The target is a universal stress protein from Rhabdothermincola: MNRVIVGVDGSDGSRAALRWAASEAERWGAPLVAVWAWEFSPLIVATNAPTEIEELSQAVAQRLRETLVEELGEDGADRVEAHVVEGTPVRALLDQAGADDLIVVGSRGYGGFKGALLGSVSQQVVHYAPCPVTVVRAAGR

The starting design is a nanobody, numbered sequentially rather than by an antibody scheme: DVQLQESGGGLVQAGGSLRLSCAASGSVDLILIRGWWRQAPGKEREFVARINYKGSTKLADSVKGRFTISIDSAENTLALQMNRLKPEDTAVYYCFAFNGRIYWGQGTQVTVSS

The predicted pose of the binder on its target:
Amino acid sequence: MNRVIVGVDGSDGSRAALRWAASEAERWGAPLVAVWAWEFSPLIVATNAPTEIEELSQAVAQRLRETLVEELGEDGADRVEAHVVEGTPVRALLDQAGADDLIVVGSRGYGGFKGALLGSVSQQVVHYAPCPVTVVRAAGR
Amino acid sequence: DVQLQESGGGLVQAGGSLRLSCAASGSVDLILIRGWWRQAPGKEREFVARINYKGSTKLADSVKGRFTISIDSAENTLALQMNRLKPEDTAVYYCFAFNGRIYWGQGTQVTVSS
Repeated sequence: MNRVIVGVDGSDGSRAALRWAASEAERWGAPLVAVWAWEFSPLIVATNAPTEIEELSQAVAQRLRETLVEELGEDGADRVEAHVVEGTPVRALLDQAGADDLIVVGSRGYGGFKGALLGSVSQQVVHYAPCPVTVVRAAGR
Repeated sequence: DVQLQESGGGLVQAGGSLRLSCAASGSVDLILIRGWWRQAPGKEREFVARINYKGSTKLADSVKGRFTISIDSAENTLALQMNRLKPEDTAVYYCFAFNGRIYWGQGTQVTVSS
């Protein structure tokens, strides 16, 4: 196993996936890669200046860092290779992964709006991934 | 996970005022843009107003000077103050939020009688 690659979107499900991926990466002595994908819809592009779009991208990158620190601590977050990618979560994860990697995603999850991100994302990643995929269910209570 | 709930819609006479509210719950600390769109019967959904995480606002030309958009961050609520309402403002008003993806509320009906 070369790297552990986890999809993050700030939801409870993706945070559970992040914690599981970090534990797995540590167990194997493998690097952890976190990927946060986001999309500009036509509605957002139509109502914001290009400079405002760039500022939004920077805000997402900062939020990814904050999420890593919240879940893994400063030292844990410092060891993560973090990527913010414009595009769909599926494409971002598949473009990152090679055959010797492990992809980790949350299930349909608590965080997905209408379940779209985690439900359809996990399904498509499992279908198309070039490597093993772990689907992590958020701890329910 | 952002859930949005509008309130404050109703029937009002032309020249009157309404205040719409949109409560956000879930992962609200990631919301970068909030706003309002509206849809009149038989028409396409049209932009009304938005406010970004820096407090920068944009309003549609048709509502400038009459509508004001604001956020109460302590309550995680978005507000749309609508003054000097006209019959052409009659529509379902949808709250939206953006955190990399767009989320919509269910809509609240605003009806302005002549």

Nothing here is measured in the lab: structures and outcomes alike are computed predictions.

## Variant 1: S56M and G100F

The binder's S56, in CDR2, grazes target E52, while G100, in CDR3, brushes target W38 and E39. The model says the pair weakens the interface. It cannot place this variant with confidence, so there are no new contacts to read. Either larger side chain might crowd the site, and neither is kept.

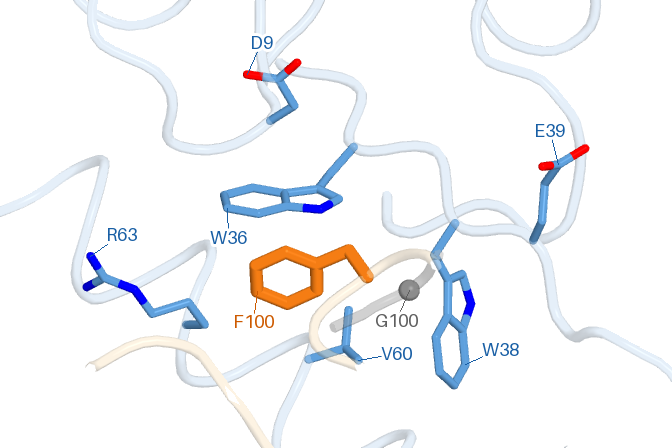
G100F near target W38 and E39, with the old side chain gray, the new one orange and target residues blue. In every panel, a dashed line is a polar contact in that particular model; only those that persist from model to model count as bonds in the text.

## Variant 2: Y103L

Y103, in CDR3, has no lasting contact with the target. Predicted binding is essentially unchanged with leucine. The new side chain only skims target G111, suggesting a peripheral position, and the tyrosine stays.

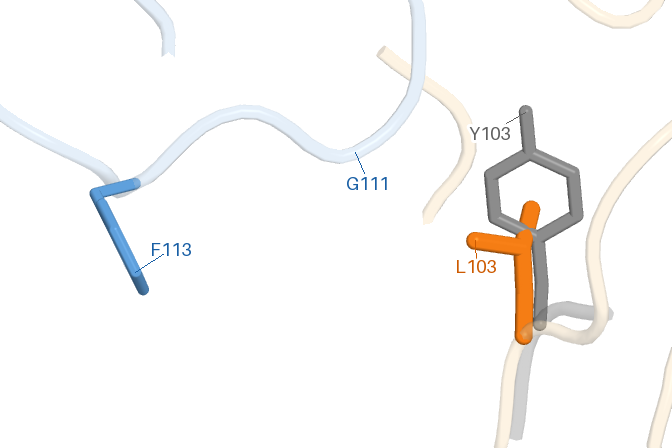
Y103L with target G111 and F113.

## Variant 3: L30F and T57I

L30, in CDR1, rests against target R63, and T57, in CDR2, makes no steady contact. Together the edits are expected to tighten binding, and this becomes the working design.

F30 spreads across target W36, A59, V60 and R63, while I57 stays clear. A broad ring plausibly suits this patch of nonpolar side chains and arginine stem, though the pairing leaves the credit uncertain.

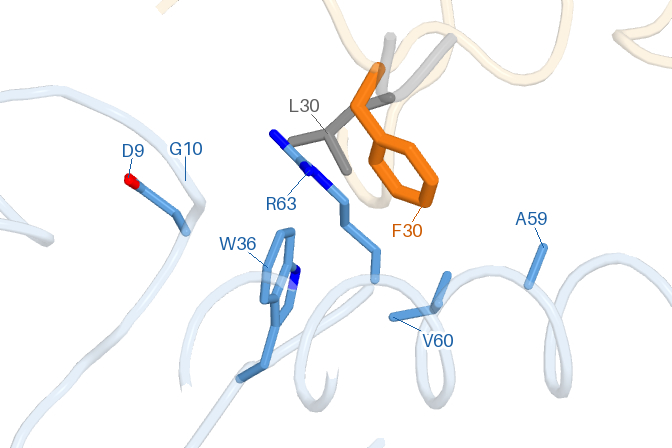
L30F with target W36, A59, V60 and R63.

## Variant 4: R50Y and F96L

R50, in CDR2, forms a salt bridge with target E52 and hydrogen bonds to N48 and the T47 backbone. F96, in CDR3, lightly touches target I44. With these edits, predicted binding weakens, so both are dropped.

Y50 retains only the N48 bond, and L96 remains marginal. Binder K58 takes over the links to E52 and the T47 backbone but gives up its own earlier contacts. Removing the arginine's charge is a likely cost, although F96L may contribute.

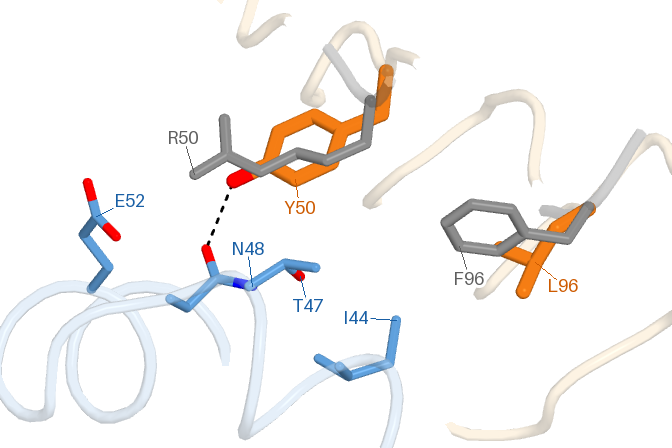
R50Y and F96L with target I44, T47, N48 and E52.

## Variant 5: S27Q

S27, in CDR1, does not consistently reach the target. The model says glutamine strengthens the interface, and Q27 joins the working design. The longer side chain just reaches target G10 and S11, too faint a contact to explain the gain.

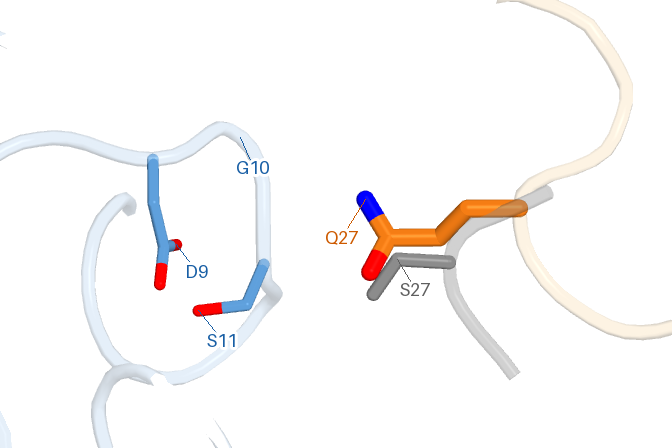
S27Q with target D9, G10 and S11.

## Variant 6: L32M and K58R

L32, in CDR1, lies against target L56. K58, in CDR2, sits on target T47 and hydrogen bonds to the A46 backbone. This variant's predicted binding is impaired, and it is set aside.

M32 adds target A59, but binder F30 loses V60, and R58 keeps T47 without the hydrogen bond. Either loss could outweigh the added packing.

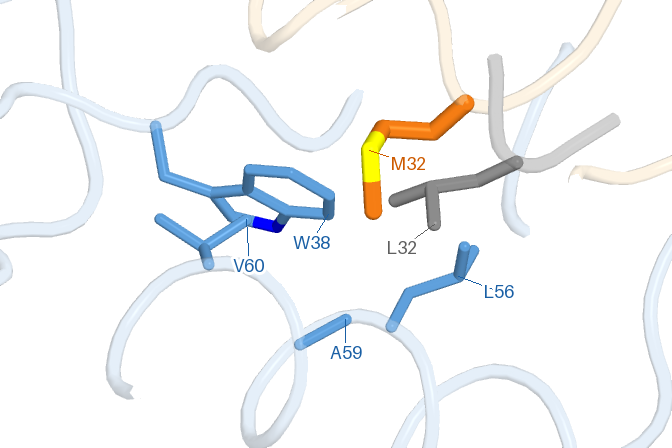
L32M with target W38, L56, A59 and V60.

## Variant 7: I33L and N99F

I33, in CDR1, nestles against target I44 and L56, whereas N99, in CDR3, has no regular partner. The pair is predicted to make binding tighter, and both edits carry forward.

L33 keeps the same partners, and F99 gains target W38 and Y110. Binder Q27 now hydrogen bonds to target D12 and binder D29 pairs with target R15, though CDR2 loses links to E52 and E55. The new aromatic packing is an appealing explanation, but leucine may also fit better.

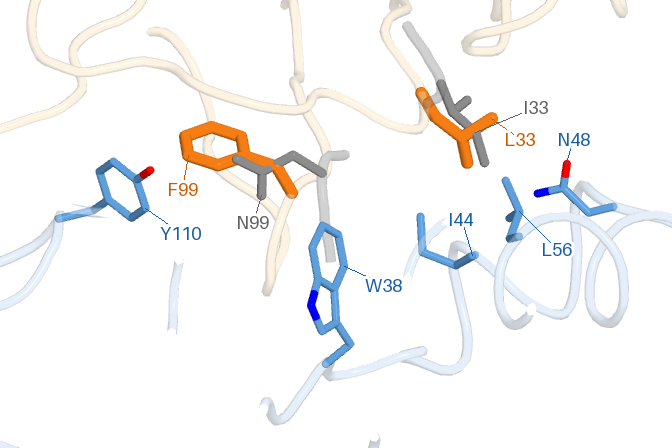
I33L and N99F with target W38, I44, L56 and Y110.

## Variant 8: R101N

R101, in CDR3, lies along target E39. With asparagine, modelled binding weakens, so the arginine stays. N101 hardly reaches E39, suggesting that length, and perhaps positive charge, matters beside this glutamate.

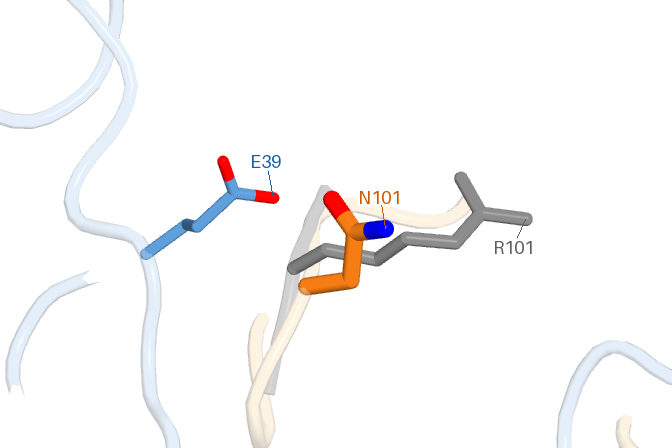
R101N with target E39.

## Variant 9: L33F and S56A

Binder L33 contacts target I44 and L56, and binder S56 skims target E52. The model says these edits greatly weaken the interface, and neither is retained.

Both new residues keep those partners, yet binder L32 and F99 lose target W38, and F98 loses target F40. The ring at 33 may wedge its neighbours away from the target, although the alanine cannot be cleared.

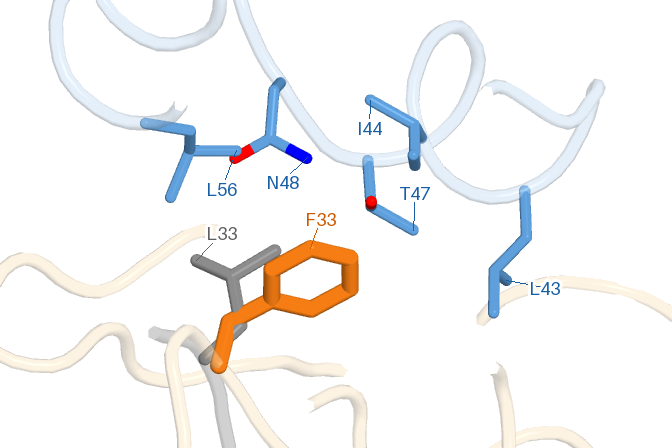
L33F with target L43, I44, T47, N48 and L56.

## Variant 10: L32W and L33M

Here L32 touches target W38, L56 and V60, with L33 against I44 and L56. Predicted binding is impaired in this variant, so both leucines remain.

W32 leaves W38 and reaches target A59 and R63, the very contacts binder F30 loses. M33 trades target L56 for N48. The tryptophan seems to compete with F30 for one surface, but the methionine's shift could also hurt.

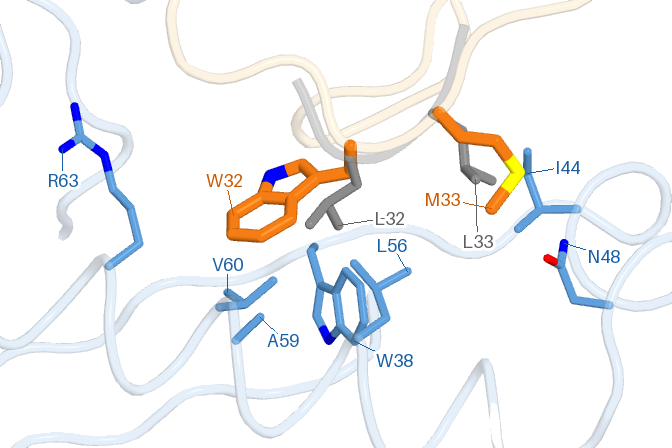
L32W and L33M with target W38, I44, N48, L56, A59 and R63.

## Variant 11: Y53F and F98I

Y53, in CDR2, covers target L56 and A59 and hydrogen bonds to the E55 backbone. F98, in CDR3, spans target W38, E39, F40 and I44. The edits are expected to leave the binder holding far less tightly, and are discarded.

F53 still packs but cannot make the hydrogen bond. I98 retains only I44, and binder L33 loses both its partners. Shrinking the ring at 98 plausibly undermines the hydrophobic centre, though the missing hydroxyl may share the blame.

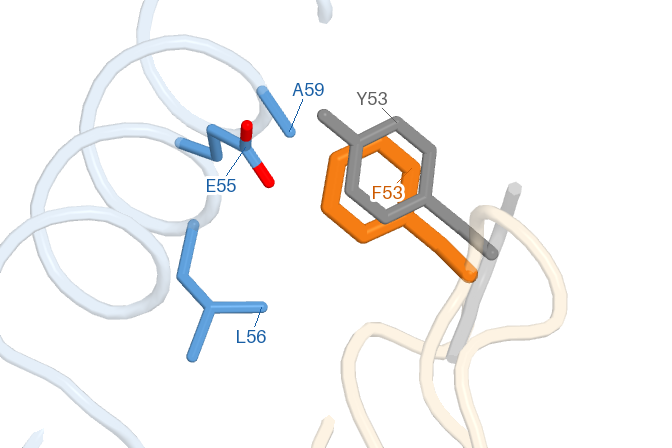
Y53F with target E55, L56 and A59.

## Variant 12: Y53D and R101I

Y53 sits on the target helix at E55, L56 and A59, and R101 runs beside target E39. With both replaced, predicted binding falls sharply, and the working design stands.

No reliable pose emerges. Chemically, aspartate would bring negative charge near E55, and isoleucine would remove positive charge near E39, so either could be responsible.

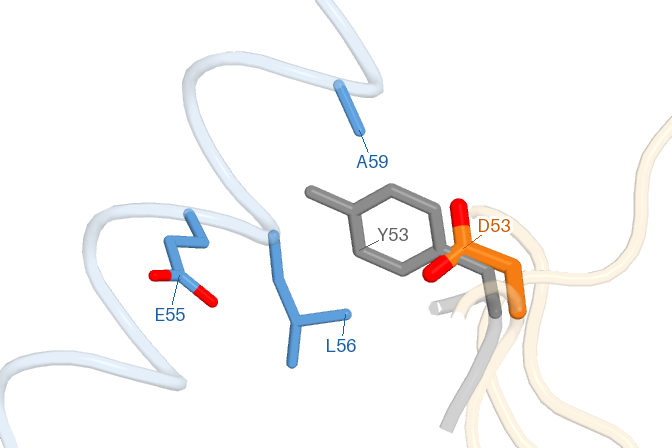
Y53D with target E55, L56 and A59.

## Variant 13: F99M and G100R

F99 leans on target W38 and Y110, and G100 shares a backbone-to-backbone hydrogen bond with target E39. The model says the pair leaves the interface about as strong, and it is not adopted.

M99 has no steady contact, while R100 keeps the backbone bond, adds a salt bridge to E39 and touches target P89. Gain and loss may cancel. Evidently position 100 has room for some side chains.

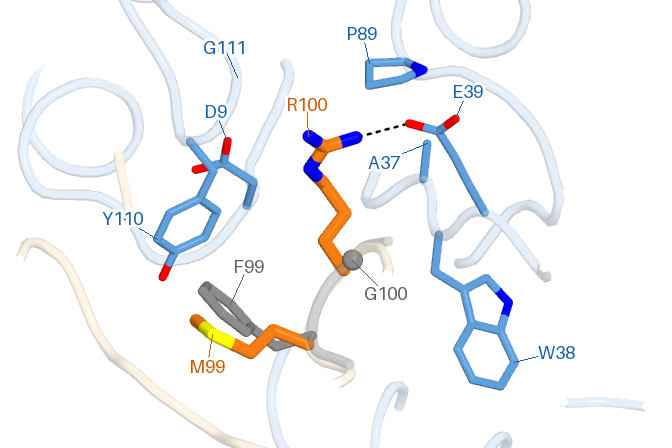
F99M and G100R with target W38, E39, P89 and Y110.

## Variant 14: F30L

F30 now contacts target A59 and R63. Restoring the original leucine leaves predicted binding severely impaired, so phenylalanine stays.

L30 keeps R63 but exchanges A59 for target G10. Binder D29 loses its salt bridges to target R15 and R63, and Q27 its bond to D12. This lone edit shows the ring's value in the model, probably because it positions the surrounding CDR1 loop.

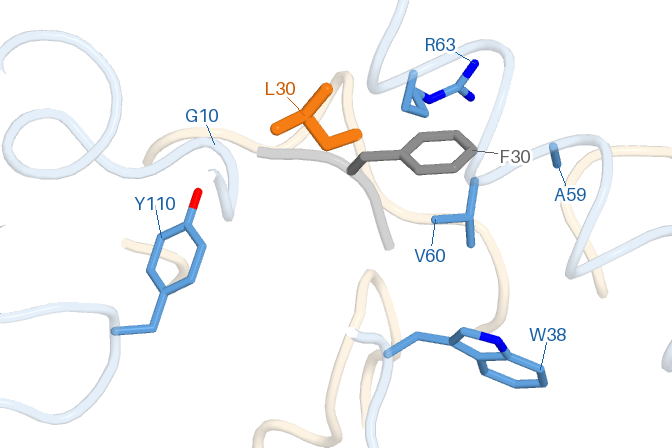
F30L with target G10, A59, V60 and R63.

## Variant 15: K54R and F99Y

K54, in CDR2, only brushes target E55, and F99 rests on target W38 and Y110. The edits are predicted to tighten binding, and both are kept.

R54 makes no steady contact. Y99 packs against target W36 and W38 and hydrogen bonds to the D9 backbone. Binder Q27 also bonds to that backbone and F30 regains V60, while the links to D12 and R15 disappear. A hydroxyl anchoring the ring is a plausible reason, though the two edits are never separated.

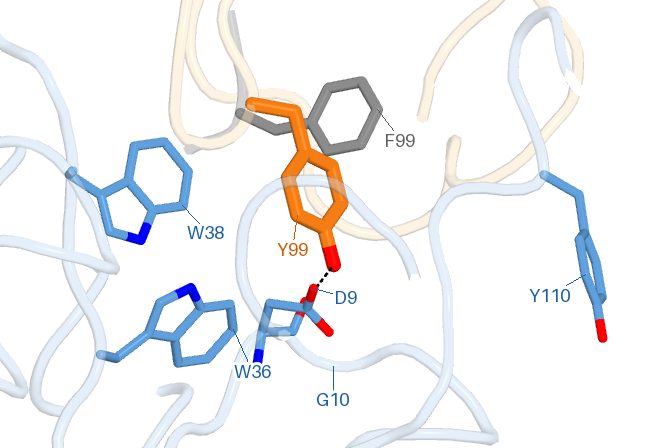
F99Y with target D9, W36, W38 and Y110.

## The final design

Variant 15 is the best overall, with a confidently modelled interface and far better predicted binding than the start. It carries S27Q, L30F, I33L, K54R, T57I and N99Y.

Its sequence is: DVQLQESGGGLVQAGGSLRLSCAASGQVDFILLRGWWRQAPGKEREFVARINYRGSIKLADSVKGRFTISIDSAENTLALQMNRLKPEDTAVYYCFAFYGRIYWGQGTQVTVSS

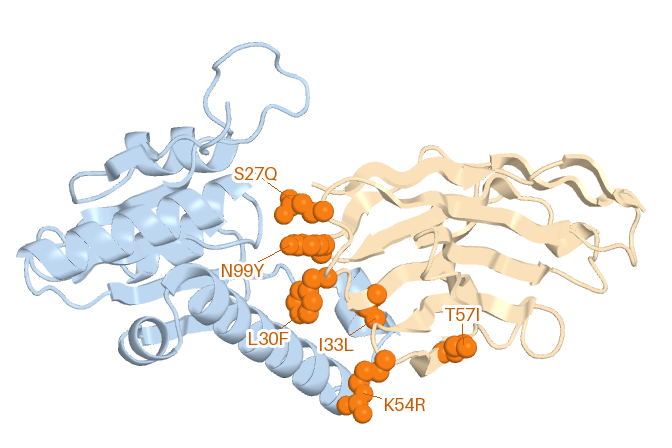
The final complex, with the target pale blue, the binder pale orange and side chains that differ from the start as orange spheres.

## What this target wants

The predictions favor a hydrophobic centre on target W38, I44 and L56, framed by aromatic rings. Binder F30 has the clearest support, covering W38, A59, V60 and R63. F98, Y99 and Y53 add further rings, with leucines at 32 and 33, though that evidence comes from paired edits. Binder W37, F47, I102 and W104, never varied, cover the target helix from L43 to T47.

Around the rim, the predictions favor long polar or charged side chains: binder Q27 near target D9 and S11, R101 beside E39, R50 opposite E52, and K58 on T47. The untested binder D29 pairs with target R63. Positions 54, 57 and 103 offer little direct contact.

They argue against shrinking binder residues 30 or 101 and, less certainly, against bulky rings at 32 or 33, losing the ring at 98, removing the charge at 50, or placing an acid at 53.